# Shaping a minibinder for a lipocalin-like protein

The starting design is a helical minibinder of 77 residues that rests three helices against the strands and loops of its target, a lipocalin-like domain-containing protein from Pseudomonadota. Every structure and outcome here is a model's prediction, not a laboratory result.

Target sequence: MTMPDRAALLGTWKMVSWQREVLATGERTDALGPEPVGYITYGADGRCSVIVVKRDRPPPTTLPPTEEERVRLFDSMLAYAGTYTVDEEKVVHHVDASWNQTWTGTDQVRFYQLEGDKLMLRSAPAKDPHTGELGFHLVQFERV

Starting binder: DSLYKKMVEDLSKERAINFLKEVVEHLKKNGLEERDLKSIVLFAKRLNLSADDLIEAFAEYFPEVVERLKKVIKENQ

A model of the two together, with the target as the first chain:
């Protein structure tokens, strides 16, 4: 990987959209509802972090939240931290802490494209667990 | 918005091939079905990748399915 590519990713990026695209058709749907609220940060120390929540995410009605509210709150977000490595077309997030323990210890491959203050990340493709259809996630950001 | 759509649509041949290699690696590790090959062929068409480019990517990284891929390419021309 080159210093210019890593340097271009440094900083904090505000999420604009998070969609899933079906490989066969190109159809896109919102993965976490419209206009998600979130940020990704790539640090000069080699660490990255991301948190995103669904925009329509009511606070719990009780303290502590009900069991149903805990499920809803867990299902309406994504958050993790780790280290990252960069080459000319991919950034790999080496996750070491996550809101969902199945992600901890995994390498999350992201194909990136940069243009000025805009960043787009595409996930590695995978089958949708409900439909079996191949797709990938497309996440768009703007520099803070 | 239109800028983000343009960035996706202008994906270079090299970057499209490298993305497809990741699809191939995923299927190699997690299993491959006939509909997956069709999905890949249709996606490659939307990226304006030639059949030869697609076959080359599979030949290097998933050679055991190349003949199945060629059949699917013919069926979807």
């Amino acid at each position: 990987m080159t210093m210019p590519d890593r340097a271009a990713l440094l900083g904090t990026w505000k999420m604009v959209s998070w969609q899933r695209e079906v490989l066969a058709t190109g159809e896109r749907t919102d993965a976490l509802g419209p206009e998600p609220v979130g940020y990704i940060t790539y640090g000069a120390d080699g660490r990255c972090s991301v948190i995103v929540v669904k925009r329509d995410r009511p606070p719990p009605t009780t303290l502590p939240p009900t069991e149903e509210e805990r499920v809803r709150l867990f299902d309406s977000m994504l958050a993790y931290a780790g280290t990252y490595t960069v080459d000319e077309e991919k950034v790999v997030h080496h996750v070491d802490a996550s809101w969902n323990q199945t992600w901890t210890g995994t390498d999350q491959v992201r194909f990136y494209q940069l243009e000025g203050d805009k960043l787009m990340l595409r996930s590695a493709p995978a089958k949708d667990p409900h439909t079996g259809e191949l797709g990938f996630h497309l996440v768009q950001f703007e520099r803070v | 918005d239109s800028l983000y759509k343009k960035m996706v649509e202008d994906l270079s041949k090299e970057r499209a091939i490298n993305f497809l290699k990741e699809v191939v690696e995923h299927l190699k590790k997690n299993g491959l079905e006939e509909r997956d090959l069709k999905s890949i062929v249709l996606f490659a068409k939307r990226l304006n990748l030639s059949a030869d480019d697609l076959i080359e990517a599979f030949a290097e990284y998933f050679p055991e399915v190349v003949e199945r891929l060629k059949k699917v390419i013919k069926e979807n021309q």

Helix 1 lies over target M120, helix 2 crosses target F111 and P125, and helix 3 reaches target L23, A24 and L134. Each trial mutates the current lead, the best design so far, and is judged against it.

## The three contact helices

Binder Y4 touches target M120 and Q140, binder S39 touches target A24 and L134, and binder R46 forms a salt bridge with target E21. Would Y4R+S39T+R46F bind more weakly or more strongly?

Far more weakly, the model predicts. The variant has no reliable placement on the target, so its contacts cannot identify the cause, though phenylalanine could not keep the salt bridge.

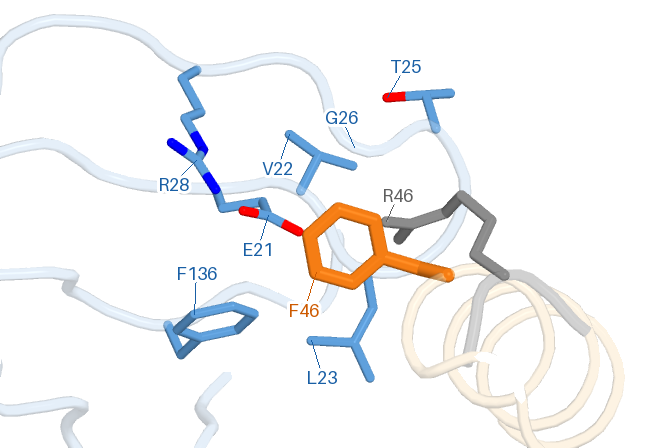
R46F overlaid on the earlier pose, with the old side chain gray, the new one orange, and target residues including E21 and L23 blue. Throughout, dashed lines are the polar contacts of just the one model drawn; some don't hold up in repeat predictions, and the text doesn't count them.

Binder H26 rests against target P125 and A126. If only variants that improve binding are worth making, does H26Y qualify?

It qualifies: predicted binding rises, and this becomes the current lead. Tyrosine lies against target A126, K127 and L134 and hydrogen-bonds to the K127 backbone. Its longer reach probably lets it both cover this patch and find a polar partner.

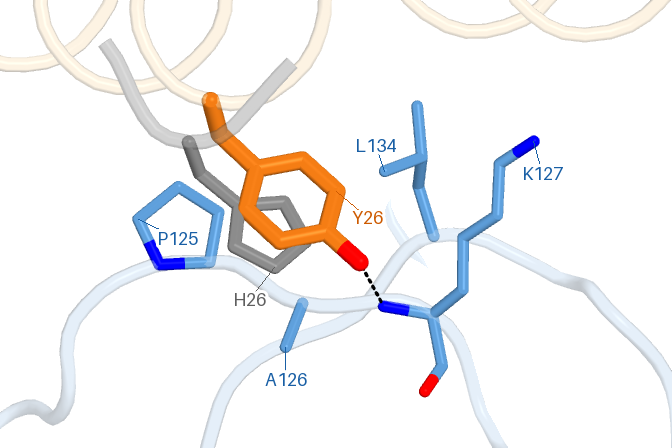
H26Y beside target P125, A126, K127 and L134.

Binder Y4 now meets target Q140, binder F19 sits against target R122, P125 and F136, and binder R46 still pairs with target E21. Should we expect Y4R+F19P+R46E to boost binding?

No, expect a steep decline. The pose shifts, the new arginine finds no lasting partner, proline only grazes target R122, and glutamate faces the like charge of target E21. Repulsion, lost aromatic packing and a proline within a helix may all contribute.

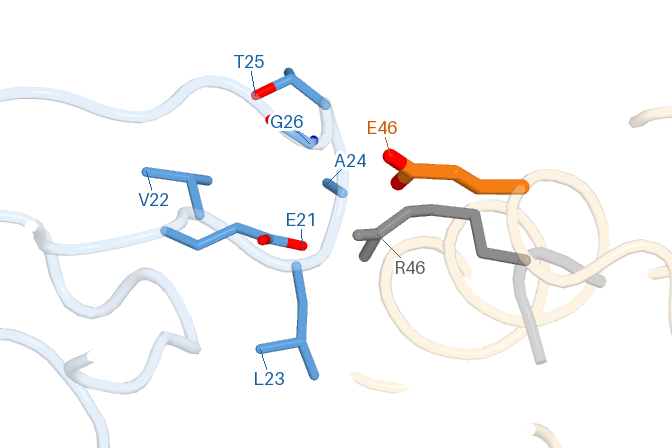
R46E near target E21, L23 and T25.

## Helix 1 and the loop that follows

Binder L11, in a loop, just brushes target Q113. In the model, does L11R tighten or loosen the complex?

Neither, and the current lead stays. Arginine comes close to the positively charged target R122, but new contacts elsewhere, including a hydrogen bond from binder Y4 to target E21, may offset any repulsion.

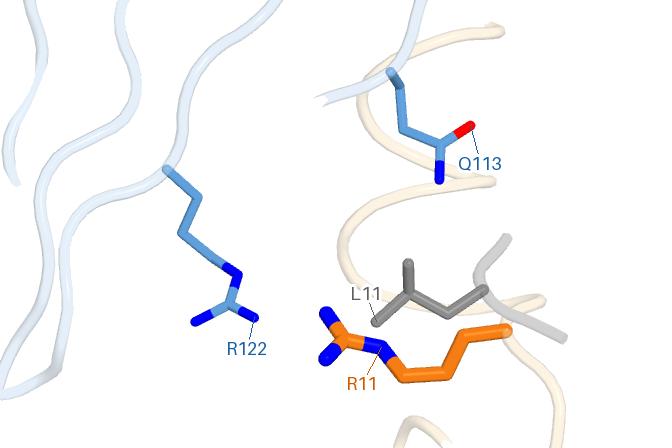
L11R with target Q113 and R122.

Binder L3 skims target Q113, E115 and M120. Would L3M bind more weakly than the current lead, or more strongly?

Probably neither; predicted binding is roughly equal. Methionine settles against target K118, but exchanging one greasy side chain for another seems to add little, and leucine is kept.

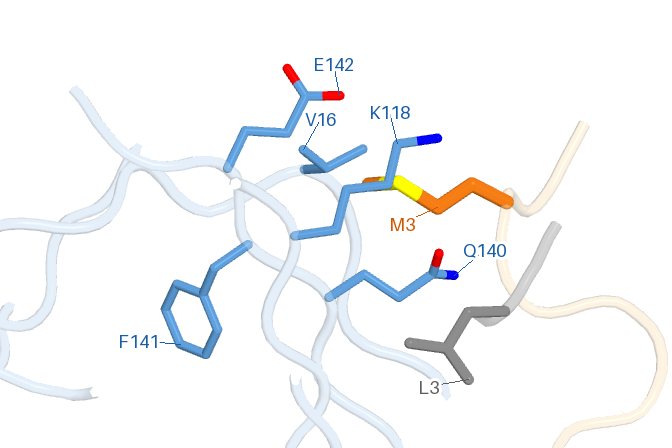
L3M near target K118 and Q140, with the old binder overlaid on the new pose.

L3Y puts an aromatic ring at that same lightly engaged position. Does it qualify as an improvement?

It doesn't; computed binding is flat. Tyrosine makes only glancing contact with target E115, K118 and Q140, which suggests that the extra bulk finds no pocket in this pose.

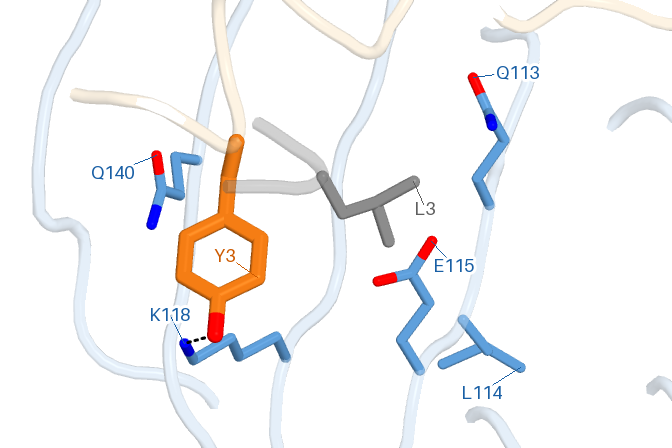
L3Y beside target E115, K118 and Q140.

## Helices 2 and 3 against the target's loops

Binder N18 hydrogen-bonds to target E89, while the binder's F19 and Y26 rings cover the patches around target P125 and K127. Is N18R+F19D+Y26I likely to boost binding?

No, a decline is predicted. Arginine and aspartate form salt bridges with target E89 and R122 respectively, but isoleucine keeps no hold on the target. The new charge pairs apparently cannot make up for losing both rings.

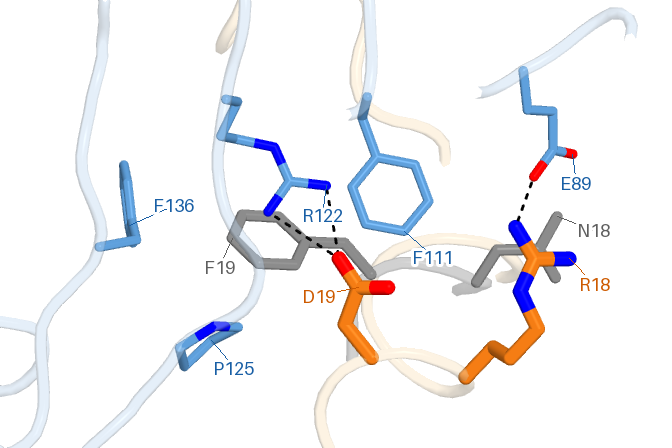
N18R+F19D with target E89, F111, R122 and F136.

Binder R35 lies against target G132 and hydrogen-bonds to the backbone of target T131. Does R35N tighten or loosen the modelled complex?

It loosens it. Asparagine makes no lasting contact, probably because it is too short to reach the backbone of this target loop.

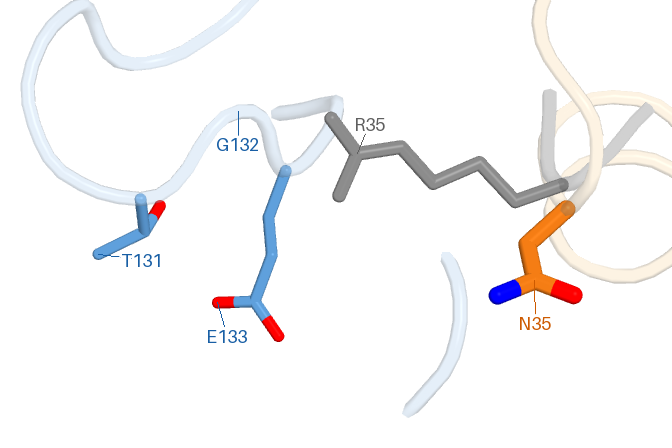
R35N near target T131, G132 and E133.

Binder L42 touches target A24, and binder R46 engages both the charge of target E21 and the backbone of target L23. Would L42K+R46K weaken binding or strengthen it?

Weaken it, according to the model. Binder K46 keeps the salt bridge but loses the backbone hydrogen bond, and binder K42 hardly reaches target A24. Charge alone seems insufficient, although either mutation could be responsible.

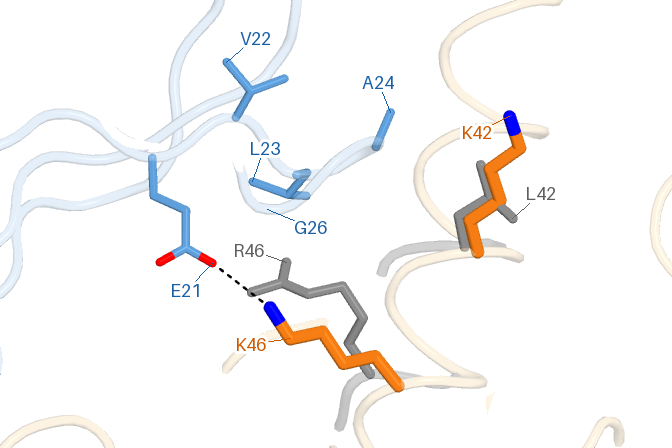
L42K+R46K beside target E21, L23 and A24.

Binder L3 is loosely engaged, binder E22 leans on target F111 and P125, and binder Y26 holds the backbone of target K127. On a budget reserved for stronger binders, does L3N+E22V+Y26Q earn a place?

It doesn't; predicted binding falls. Asparagine grazes target K118, valine keeps only target F111, and glutamine has no stable partner. Losing the tyrosine is a plausible cause, but this trial does not isolate it.

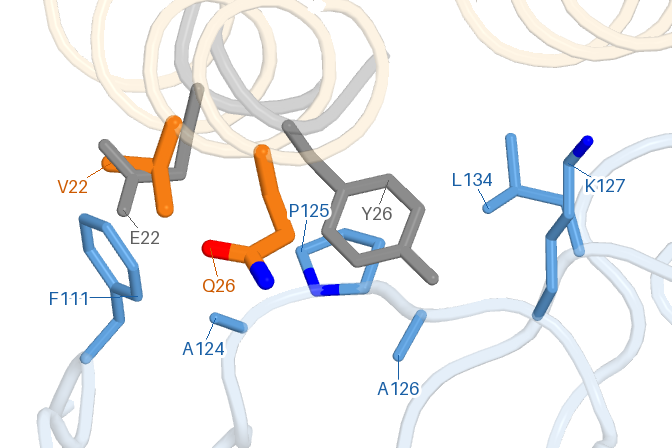
E22V+Y26Q with target F111, P125, K127 and L134.

## Packing on the target's strands, and the rim around it

Binder M7 lies on target Q113, M120 and R122, binder Y26 on target A126, K127 and L134, and binder F43 on target L23 and F136. Should we expect a boost from M7Y+Y26V+F43V?

No, expect a large drop. Binder Y7 holds only target Q113, binder V26 scarcely meets the target, and binder V43 loses target F136. Thinner hydrophobic packing on all three helices is the likely reason.

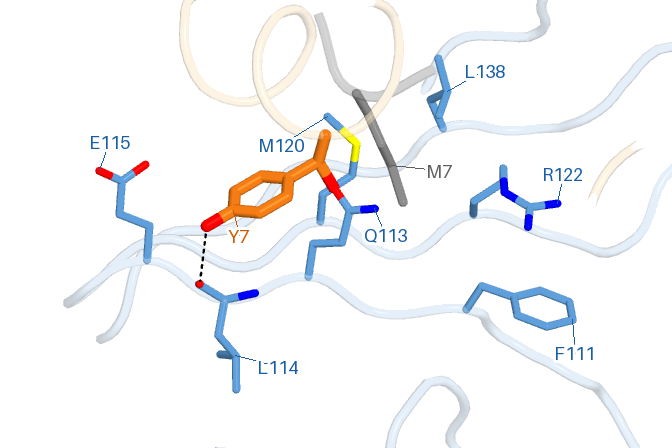
M7Y near target Q113, M120 and R122.

Binder S12 sits in a loop without a regular target partner, and binder V23 touches target L23 and P125. In the model, does S12P+V23A tighten or loosen the complex?

It tightens it, and both mutations join the current lead. Proline stays off the target, and alanine keeps only target P125. Along helix 1, binder L3 gains target L114, binder Y4 hydrogen-bonds to target E21, and binder M7 spreads further across the strands. A stiffer loop or a smaller side chain may help the helices settle, but neither mutation can be credited alone.

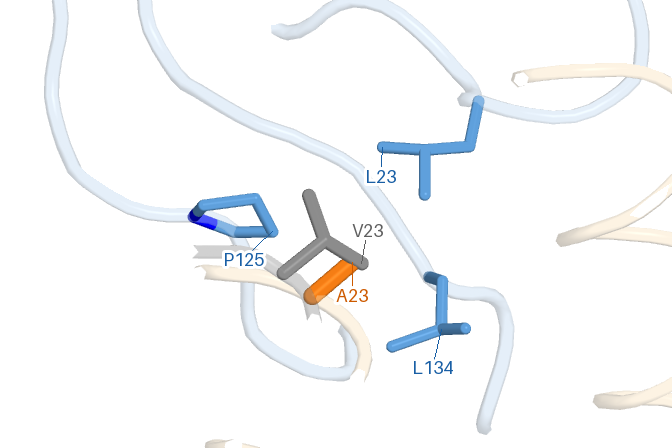
V23A beside target L23, P125 and L134.

Binder M7 now spans target F111 to Q113 and M120 to R122, while binder D53, on helix 4, has no steady partner there. Would M7L+D53E bind more weakly or more strongly?

Probably neither; the prediction is about level, so the current lead stands. Leucine covers most of the same surface and its backbone hydrogen-bonds to target R122, while glutamate stays unengaged. Leucine appears to be a fair substitute on this patch.

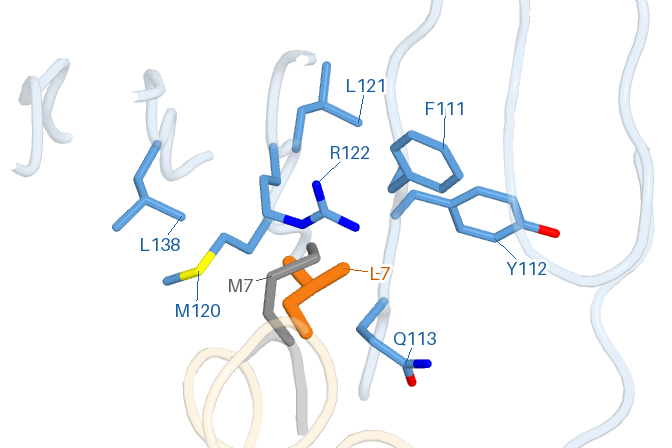
M7L against target F111, Q113, M120 and R122.

Binder Y4 hydrogen-bonds to target E21 and rests on target R28 and L138, while binder R15 only skirts target E88 and E89. Does Y4F+R15M make the cut as an improvement?

It doesn't; modelled binding goes down. Phenylalanine contacts target Q19, R28, L138 and Q140 but has no hydroxyl to offer target E21, and methionine merely brushes target Q113 and R122. The lost hydrogen bond may matter, as may removing a positive charge near an acidic patch.

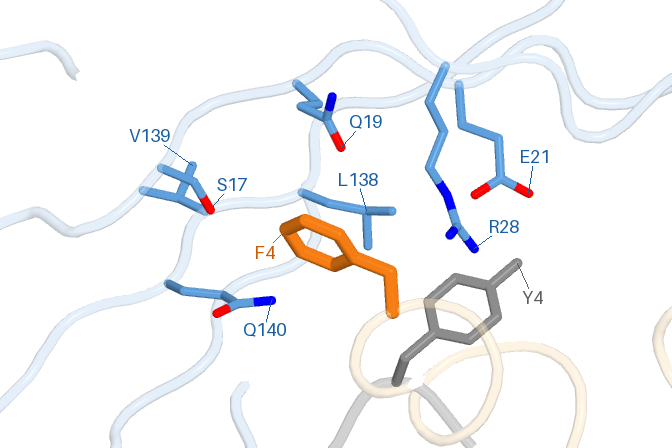
Y4F among target Q19, E21, R28 and L138.

Binder E9 on helix 1 and binder V65 in a loop have no lasting target contacts, and binder R15 remains at the fringe of target E88 and E89. Should we expect E9G+R15K+V65D to boost binding?

Yes, a boost is predicted, and the variant becomes the current lead. Lysine only grazes target E89, and glycine and aspartate stay unengaged. The contacts do not explain the gain.

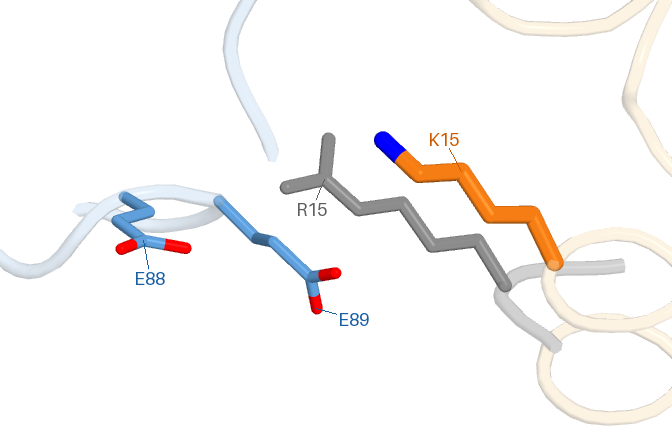
R15K near target E88 and E89.

Binder M7 still covers the strands around target Q113 and M120. Does M7L on its own tighten or loosen the complex?

Neither; modelled binding is essentially unchanged, and methionine stays. Leucine retains every partner except target L121, suggesting that either aliphatic side chain fits here.

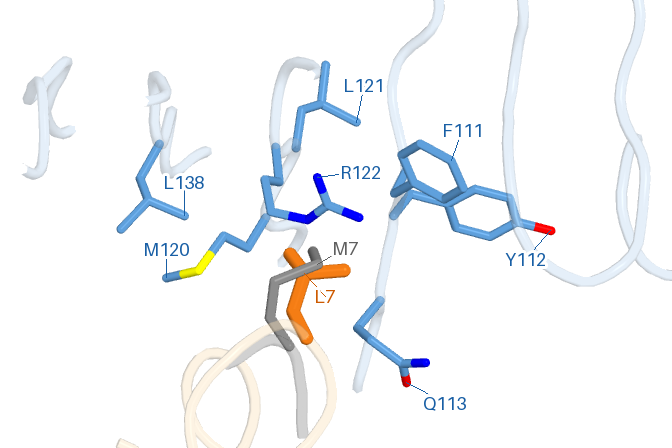
M7L beside target Y112, Q113, M120 and L121.

Binder L3 is now nestled against target Q113 to E115 and K118 to M120, and binder Y4 holds target E21, R28 and L138. Would L3H+Y4D bind more weakly or more strongly?

More weakly, by the model's estimate. Histidine just skims target Q113 and E115, aspartate hardly meets target R28, and binder M7 loses target F111 and Y112. The more polar pair probably leaves helix 1 poorly seated.

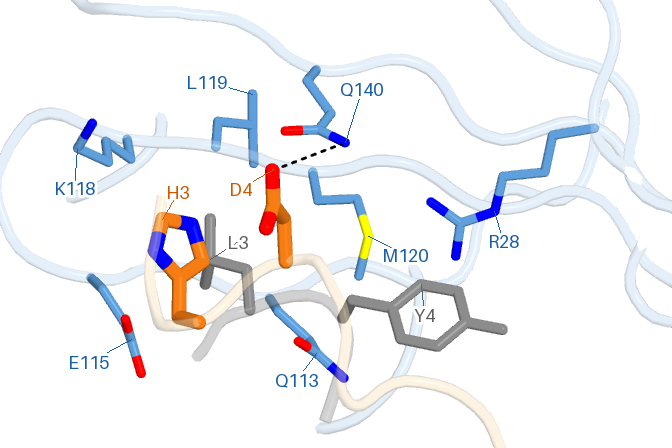
L3H+Y4D with target R28, Q113, E115 and M120.

## The whole interface

The best design carries E9G+S12P+R15K+V23A+H26Y+V65D. It is predicted to bind far better than the start, with a confidently modelled interface.

Final binder: DSLYKKMVGDLPKEKAINFLKEAVEYLKKNGLEERDLKSIVLFAKRLNLSADDLIEAFAEYFPEDVERLKKVIKENQ

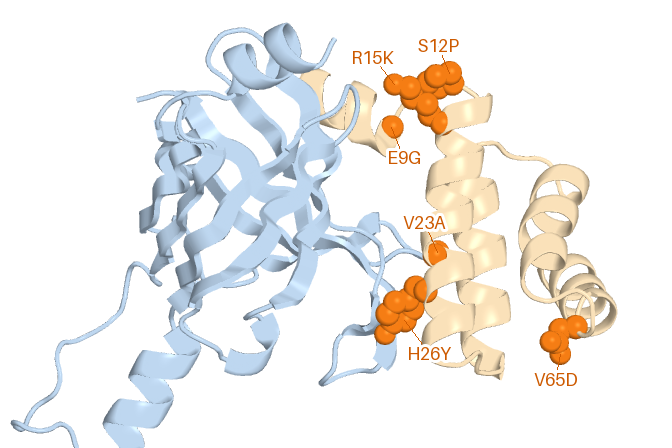
The final complex, with the target pale blue, the binder pale orange and the mutated side chains as orange spheres.

What does this target want from a binder? On helix 1, the predictions favor leucine at position 3 and methionine or leucine at 7 over the strands around target M120, with tyrosine at 4 reaching target E21. On helix 2, they favor phenylalanine at 19 and, most clearly, tyrosine at 26, which combines packing with a hydrogen bond to the backbone of target K127. On helix 3, they favor phenylalanine at 43 against target L23 and arginines at 35 and 46 that reach the target's backbone. Binder E33 and D36 pair with target K127, though neither is varied.

The predictions disfavor shortening binder R35, and they disfavor every tested combination that replaces binder Y4, F19, Y26, F43 or R46, even when new salt bridges form. S12P+V23A and E9G+R15K+V65D are favored as sets, with the share of each mutation unresolved.